Designing a minibinder for an MmyB-like ligand binding domain

A methionine, the very first residue of the target chain, lies in a loop at a site built largely of strands. The target is the MmyB-like transcription regulator ligand binding domain-containing protein of Protaetiibacter intestinalis, possibly just one domain of it. Every structure and binding effect we discuss is computed, and none is an experimental measurement.

Here is the target: MPAFMYDKHMTVVAANSLARRLDRVFEPGNNLVLDAFRPRDGGPPDDADLRNKRDQAVAVLRASLRRHPEDGVFLDIVGELAATSAEFSSLWASTTPMKNTDTITFQLRPGESVKLTYHRLEASGRDGEVLVIFHPADQAATRVLDELITRHQGAAE

And here is our starting binder, of 67 residues: SKEEVVKFFKEQVEEFAKEGFSKKQVKLLLEAILEVLLDLMEKRGELDPGLKKYFEKMIEKFLDEAD

Structure prediction before any mutation:
């Protein structure tokens, strides 16, 4: 199953090989909220999946800031996004709660997508660090993940 | 700490079982979780071979107890 971990600022600190093959954003060092608002070229002009991703990224960032009000790094992140994105500013003012479980779609390549259900797990004793695991949302997603695992095992050999 | 990791995994076994995941599904989820935690601990210099083996045995023990 794909899995990764992020810190209180939403920076990926660890990810397994399957997560990194699923999406390059899960490479350690990437920031999930900054990635959610990166400029999009040549993609769909509007899609509900991107809006939902952005809405949840903002909700997670807001919840983490409330738990760490004296941490100045949040001001740097919020300031950068507010200066460059009107959508961020609008979503930041919202009251959308973060979800610990939802179903999202990953685009592996043009015409090939996979529906995964995620679970956010707060690691006991690691303040602000969150572990995320994915499992298939349907049988088609199970087959896609099985193929991805097989390609990974073949590449490692 | 070691005790915090053990508590975290025990809690996840209980929660996944309540959600109706099969023993096989829970094993796959716990193995993925452990893989990420071990990678993070290794990068931070917090992992030794004895601790790694301990967590691997712990997962097998919790899966057996979930029956």
């Amino acid at each position: 199953m794909p899995a990764f971990m992020y810190d209180k600022h939403m920076t990926v600190v660890a990810a397994n090989s399957l997560a990194r093959r699923l999406d390059r954003v899960f490479e350690p060092g990437n920031n999930l909220v900054l990635d959610a608002f990166r400029p999009r070229d040549g993609g769909p002009p509007d899609d509900a999946d991107l809006r939902n991703k952005r809405d949840q990224a903002v909700a997670v960032l807001r919840a983490s800031l409330r738990r760490h009000p004296e941490d100045g790094v949040f001001l740097d992140i919020v300031g950068e996004l507010a200066a460059t994105s009107a959508e961020f500013s609008s979503l930041w003012a919202s009251t959308t709660p973060m979800k610990n479980t939802d179903t999202i779609t990953f685009q592996l390549r043009p015409g090939e997508s996979v529906k995964l259900t995620y679970h956010r797990l707060e690691a006991s004793g690691r303040d602000g660090e969150v572990l995320v695991i994915f499992h298939p949302a349907d049988q088609a997603a199970t087959r896609v993940l099985d193929e991805l695992i097989t390609r990974h095992q073949g590449a490692a050999e | 700490s070691k005790e915090e990791v053990v508590k975290f995994f025990k809690e996840q076994v209980e929660e996944f079982a309540k959600e109706g995941f099969s023993k096989k599904q829970v094993k796959l989820l716990l193995e993925a979780i452990l893989e990420v935690l071990l990678d993070l601990m290794e990068k931070r210099g917090e992992l030794d071979p004895g601790l790694k083996k301990y967590f691997e045995k712990m997962i097998e023990k919790f899966l057996d107890e979930a029956d």

The binder's second helix lies across target Met1, Ala3 to Met5, Val13 to Asn16, Leu131 and Ile133, while its first helix reaches target Leu121, Ala123 and Ile133. Each trial edits the binder and is compared with the baseline, the best design so far.

1. The predicted outcome for p.Glu19Lys, against the baseline, is a wash. In the first helix, glutamate only grazes target His119, whereas lysine hydrogen-bonds to it. Binder Glu35 also gains a hydrogen bond to target Asn16. These bonds bring no clear advantage, and we keep Glu19.

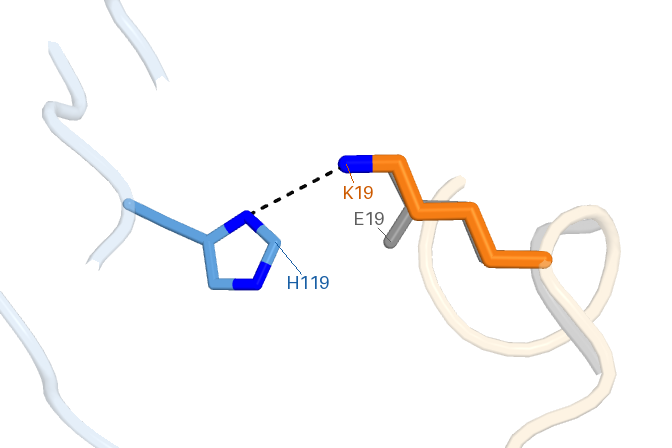
The p.Glu19Lys edit beside target His119, with the old side chain gray, the new one orange and target residues blue. Here and below, any dashes link polar atoms that lie close in one sampled model; the text follows the consensus of the predictions, so the two can differ.

2. With p.Glu19Ile + p.Leu28Tyr, predicted affinity falls. Isoleucine brushes target His119 as glutamate did, and tyrosine, in the second helix, rests on target Met1 as leucine did. The contacts don't explain the loss, and we drop both edits.

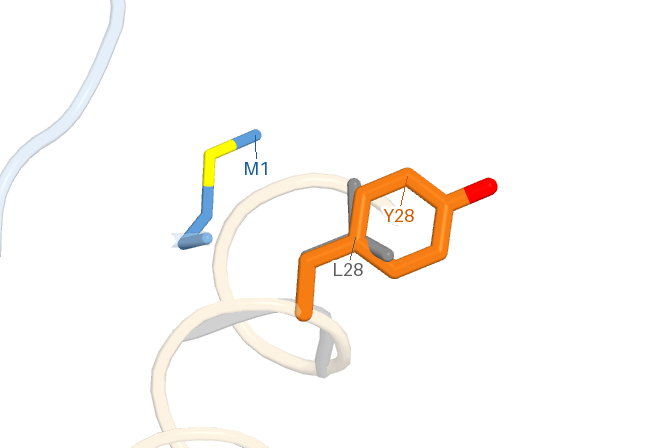
The p.Leu28Tyr edit beside target Met1.

3. Introduced together, p.Phe16Trp + p.Phe21Arg + p.Glu35Ser severely impair predicted binding. The original residues meet target Ile133, His135 and Asn16, respectively, but the variant cannot be placed reliably. Extra bulk at 16, a charge in the loop at 21 or shorter reach at 35 could each contribute. The baseline stands.

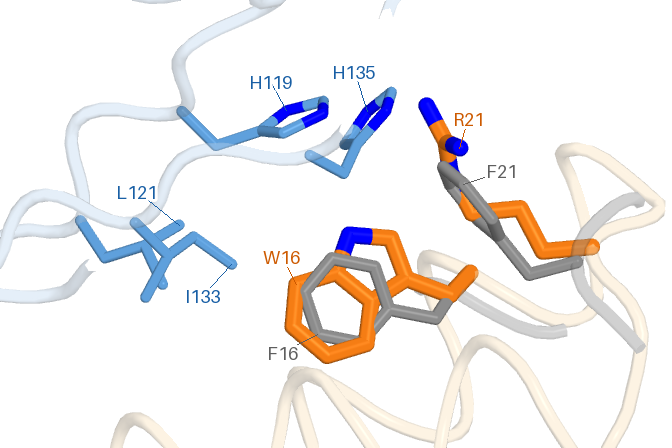
The p.Phe21Arg and p.Phe16Trp edits with target His119, Leu121, Ile133 and His135.

4. The thing to know about p.Leu29Arg is that it weakens the modelled interaction. Leucine, in the second helix, lies against target Met1 and Ile133; arginine keeps only Ile133. A charged tip probably suits these greasy neighbors poorly, so Leu29 stays.

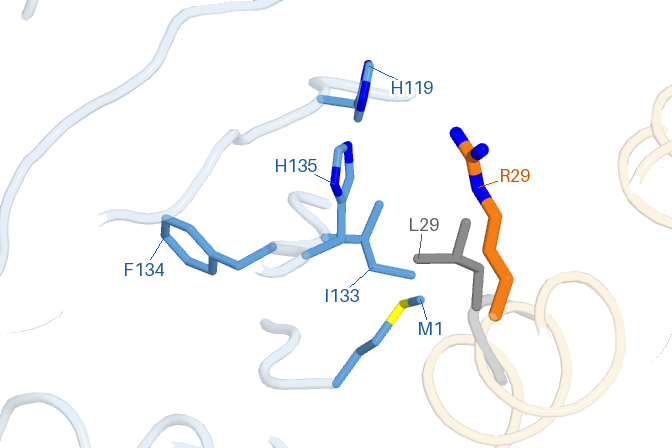
The p.Leu29Arg edit with target Met1, His119, Ile133, Phe134 and His135.

5. In the prediction, p.Phe16Tyr + p.Asp39Gly + p.Leu40Thr appears detrimental. Tyrosine loosens the hold on target Ile133, and glycine gives up a faint touch on target Ala14 and Ala15. Threonine merely skims target Met5, Val13 and Ala14, where leucine sits snugly. Thinner packing is a plausible cause, and we keep none of these.

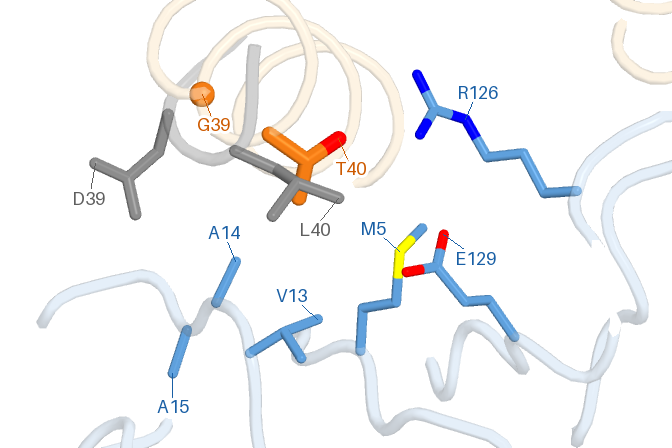
The p.Leu40Thr and p.Asp39Gly edits with target Met5, Val13, Ala14, Ala15, Arg126 and Glu129.

6. For p.Ile33Met + p.Leu40Lys + p.Lys43Tyr, the computed result is a draw. Methionine adds target Leu121 to isoleucine's Leu131 and Ile133. Lysine's long stem still covers target Met5 and Val13, and its tip pairs with target Glu129. Tyrosine makes no lasting contact, and binder Leu37 loses target Met5 and Leu131. Gains and losses may cancel, and the baseline is unchanged.

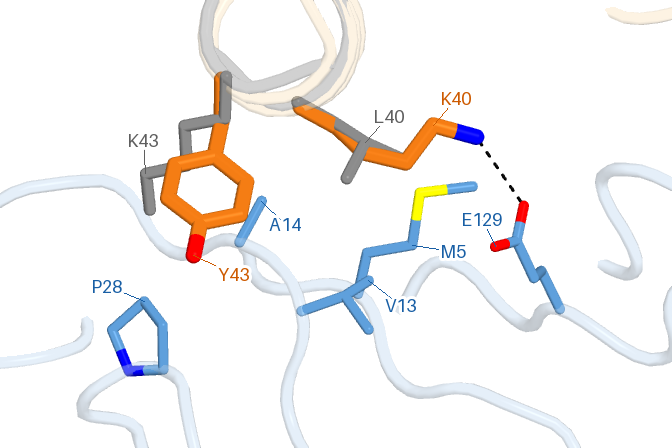
The p.Leu40Lys and p.Lys43Tyr edits with target Met5, Val13, Ala14, Pro28 and Glu129.

7. With p.Ala32Gly, predicted affinity rises. Alanine presses on target Met1, while glycine only brushes Met1, Ala3, Asn16 and Ile133. Elsewhere, binder Phe16 gains target His119, binder Leu29 gains target His135, and binder Glu35 hydrogen-bonds to target Asn16. Glycine usually costs helix stability, but removing the methyl may let this helix settle closer. This becomes the baseline.

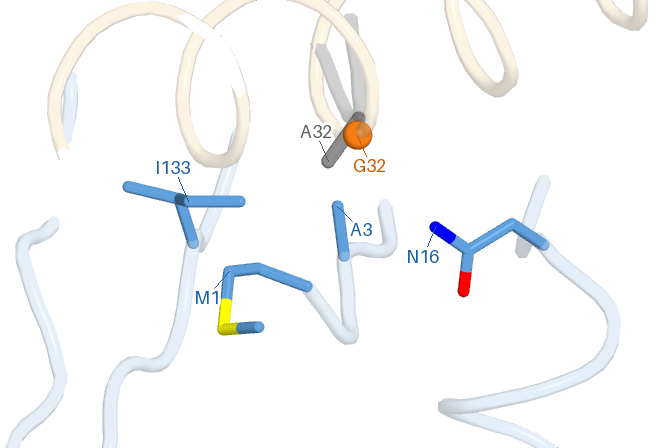
The p.Ala32Gly edit with target Met1, Ala3, Asn16 and Ile133.

8. In this binder, p.Glu19Gln + p.Glu35Lys + p.Val36Ile greatly impairs modelled binding, leaving no trustworthy arrangement. Binder Val36 normally nestles among target Ala3, Phe4, Ala14, Ala15, Asn16 and Leu131, where isoleucine might crowd. Lysine also cannot accept a hydrogen bond from target Asn16 as glutamate can. We can't apportion blame, and discard the set.

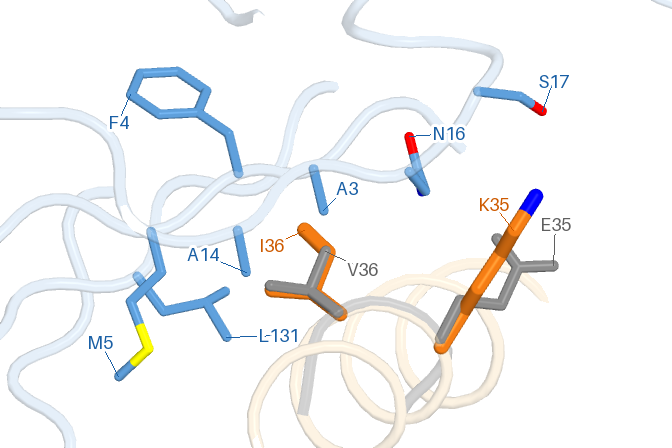
The p.Val36Ile and p.Glu35Lys edits, overlaid on the earlier design's pose, with target Ala3, Phe4, Met5, Ala14, Asn16, Ser17 and Leu131.

9. What matters about p.Asp39Glu + p.Asp64Ala + p.Asp67Asn is that it strengthens the predicted interaction. Aspartate at 39 hardly reaches target Ala14 and Ala15; glutamate, one carbon longer, leans on Ala14 and forms a salt bridge with target Arg20. Positions 64 and 67, near the binder's end, stay off the target. The bridge is a likely contributor, though never isolated, and all three edits enter the baseline.

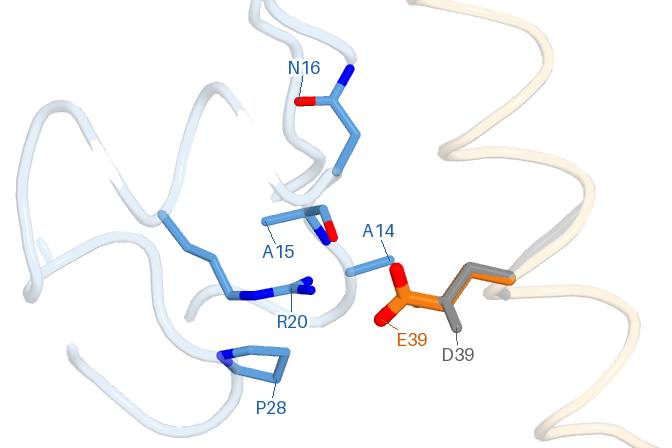
The p.Asp39Glu edit with target Ala14, Ala15, Asn16, Arg20 and Pro28.

10. By the computation, p.Leu28Ala + p.Ile33Lys + p.Glu35Lys appears highly detrimental, with no dependable binding position. The edits shorten a side chain covering target Met1, put charge where isoleucine meets target Leu131 and Ile133, and replace the partner of target Asn16. Any of these could hurt, and none is kept.

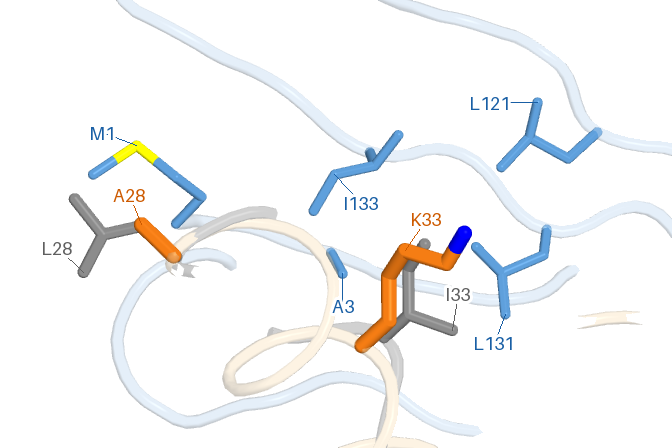
The p.Ile33Lys and p.Leu28Ala edits, overlaid on the earlier design's pose, with target Met1, Ala3, Leu121, Leu131 and Ile133.

11. The predicted outcome for p.Phe16Tyr + p.Glu39Lys + p.Arg44Met is a large loss. In the baseline, these positions lie on target His119 and form salt bridges with target Arg20 and Glu129, respectively. The variant's placement is uncertain. Giving up both charge pairs may contribute, as may the added hydroxyl at 16, and we retain the baseline.

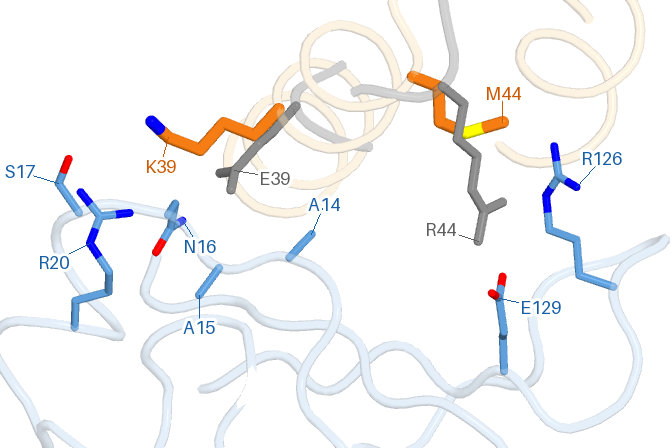
The p.Glu39Lys and p.Arg44Met edits with target Ala14, Ala15, Asn16, Ser17, Arg20, Arg126 and Glu129.

12. With p.Leu40Val, expected affinity drops. Leucine spans target Met5, Val13 and Ala14, but valine holds only Met5. This single edit suggests that reach matters here, beyond simple greasiness. Leu40 stays.

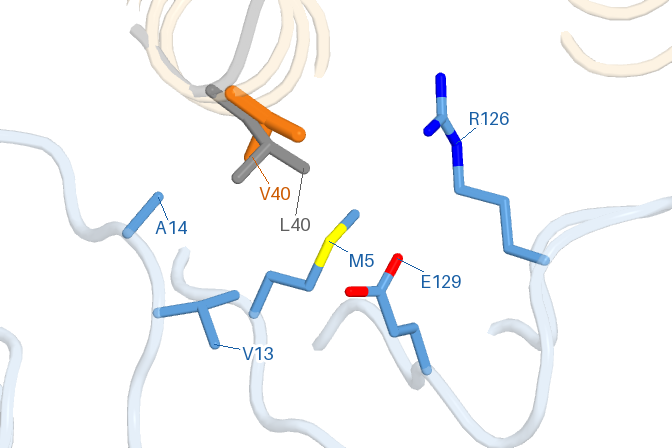
The p.Leu40Val edit with target Met5, Val13, Ala14, Arg126 and Glu129.

13. Introduced alone, p.Gln12Asn impairs predicted binding. Both amides lie against target Leu121 from the first helix, and binder Phe8 and Val36 even gain contacts. The interface offers no clear explanation, and the baseline holds.

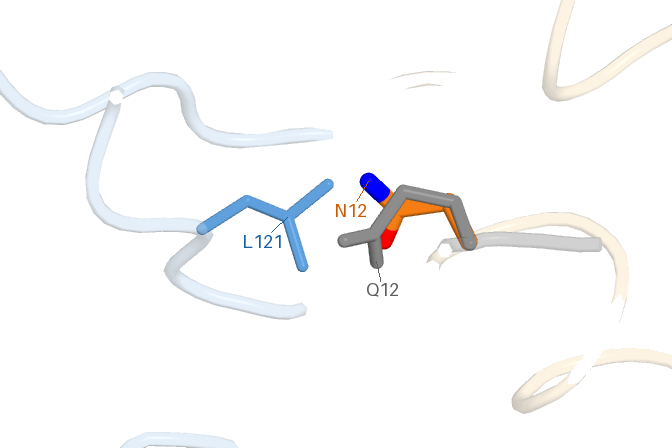
The p.Gln12Asn edit beside target Leu121.

14. The point about p.Phe9Leu + p.Gln12Asn is that it strengthens the modelled interaction. Neither residue at 9 steadily touches the target. Asparagine now just grazes target Leu121, while binder Ile33 gains Leu121 and binder Val36 gains target Leu131. Set beside the previous trial, Leu9 makes the difference when Asn12 is present, perhaps by changing how the binder's helices fit together. We carry both forward.

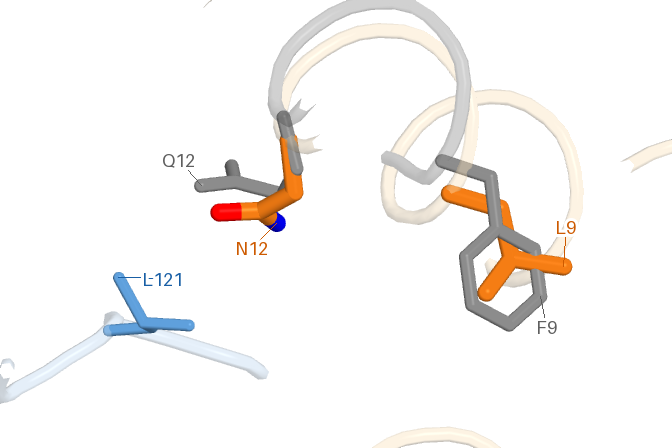
The p.Gln12Asn and p.Phe9Leu edits with target Leu121.

15. In the model, p.Phe8Tyr + p.Glu39Arg + p.Leu40Ala appears inconsequential. Tyrosine trades target Leu121 and Leu131 for Glu122 and Ser124, hydrogen-bonding to the Glu122 backbone. Arginine meets target Asn16 but brings like charge near target Arg20, and alanine retains only target Met5. The new contacts may offset those lost, so the Arg20 bridge seems dispensable in this combination. We keep the baseline.

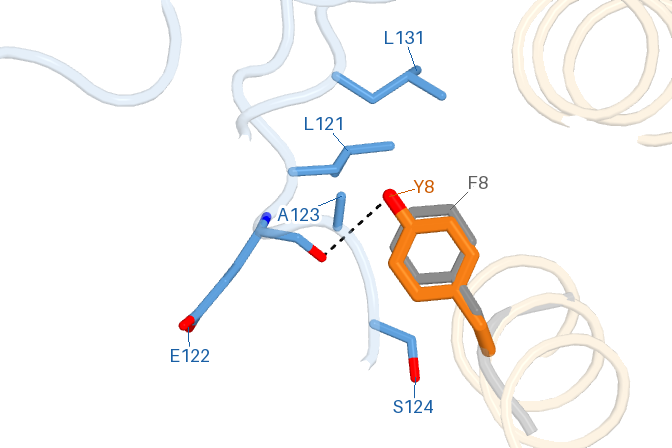
The p.Phe8Tyr edit with target Leu121, Glu122, Ala123, Ser124 and Leu131.

16. For p.Gly32Thr + p.Glu39Met + p.Lys43Trp, the computed outcome is a heavy loss. Threonine puts bulk against target Met1 and Ile133. Methionine touches target Ala15 and Asn16 but cannot pair with Arg20, and tryptophan forfeits lysine's hydrogen bond to the target Val13 backbone. A helix pushed outward would fit the p.Ala32Gly result, though the causes are entangled. Nothing is carried forward.

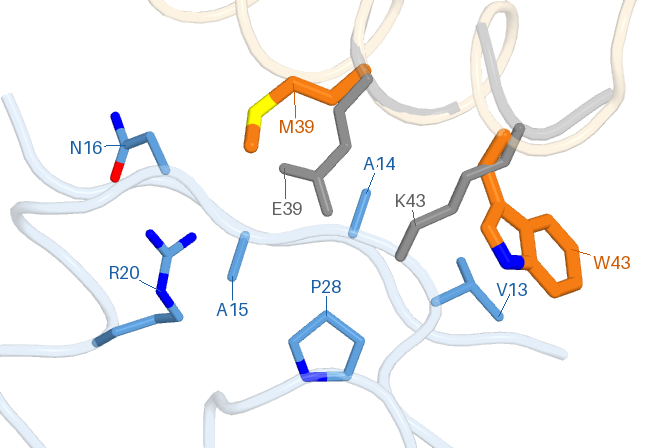
The p.Glu39Met and p.Lys43Trp edits with target Val13, Ala14, Ala15, Asn16, Arg20 and Pro28.

17. With p.Glu35Leu, predicted affinity falls. Glutamate lies along target Asn16 and hydrogen-bonds to it, while leucine scarcely meets it. The backbone of binder Gly32 picks up a bond to Asn16, apparently without compensating, and binder Leu40 loses target Ala14. We keep Glu35.

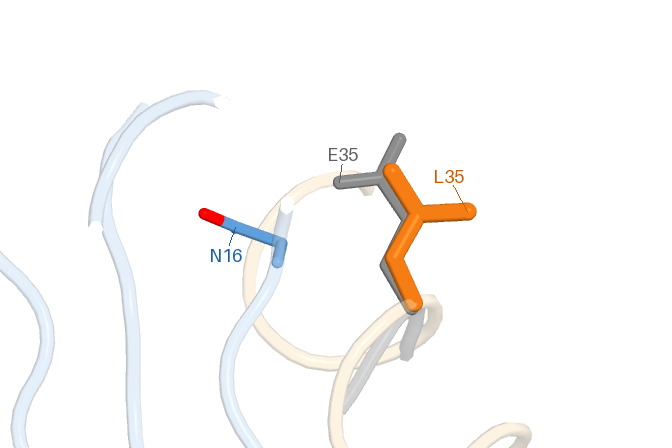
The p.Glu35Leu edit beside target Asn16.

The best design overall comes from trial 14 and carries p.Phe9Leu + p.Gln12Asn + p.Ala32Gly + p.Asp39Glu + p.Asp64Ala + p.Asp67Asn. It is predicted to bind far better than the start, with a confidently modelled interface.

Its sequence is: SKEEVVKFLKENVEEFAKEGFSKKQVKLLLEGILEVLLELMEKRGELDPGLKKYFEKMIEKFLAEAN

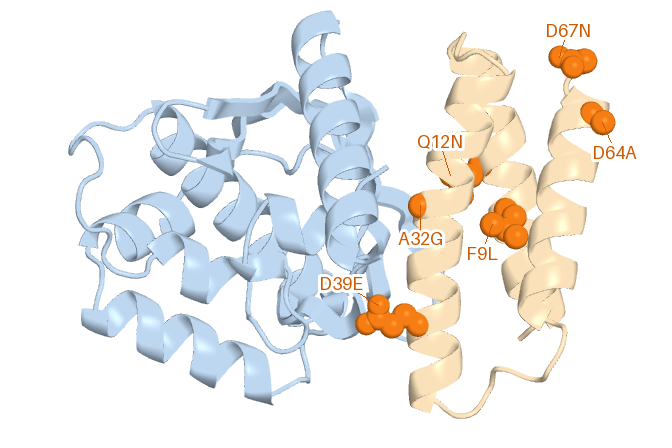
The final complex, with the target pale blue, the binder pale orange and side chains that differ from the start as orange spheres.

So what does this target want? The predictions favor a closely fitting, mostly hydrophobic second helix on the binder. Leu28 and Leu29 cover target Met1, Ile33 and Leu37 meet target Leu131, and Val36 sits among target Ala3, Phe4 and Ala14 to Asn16. Glycine does best of the residues tried at 32, and position 40 favors leucine's reach toward target Met5, Val13 and Ala14. Binder Phe8, Phe16 and Phe21 extend the interface to target Leu121, His119 and His135, while Leu9 with Asn12 seems to help indirectly.

Around that core, the predictions favor polar partners: binder Glu35 for target Asn16, Glu39 for target Arg20, Lys43 for the target Val13 backbone and Arg44 for target Glu129. Only Glu35 among these is tested by a single edit.

The predictions argue against arginine at 29, leucine at 35, valine at 40 and Asn12 without Leu9. Extra bulk at 16, 32 or 36 and lysine at 33 or 35 also deserve caution, although much of that evidence comes from combined edits.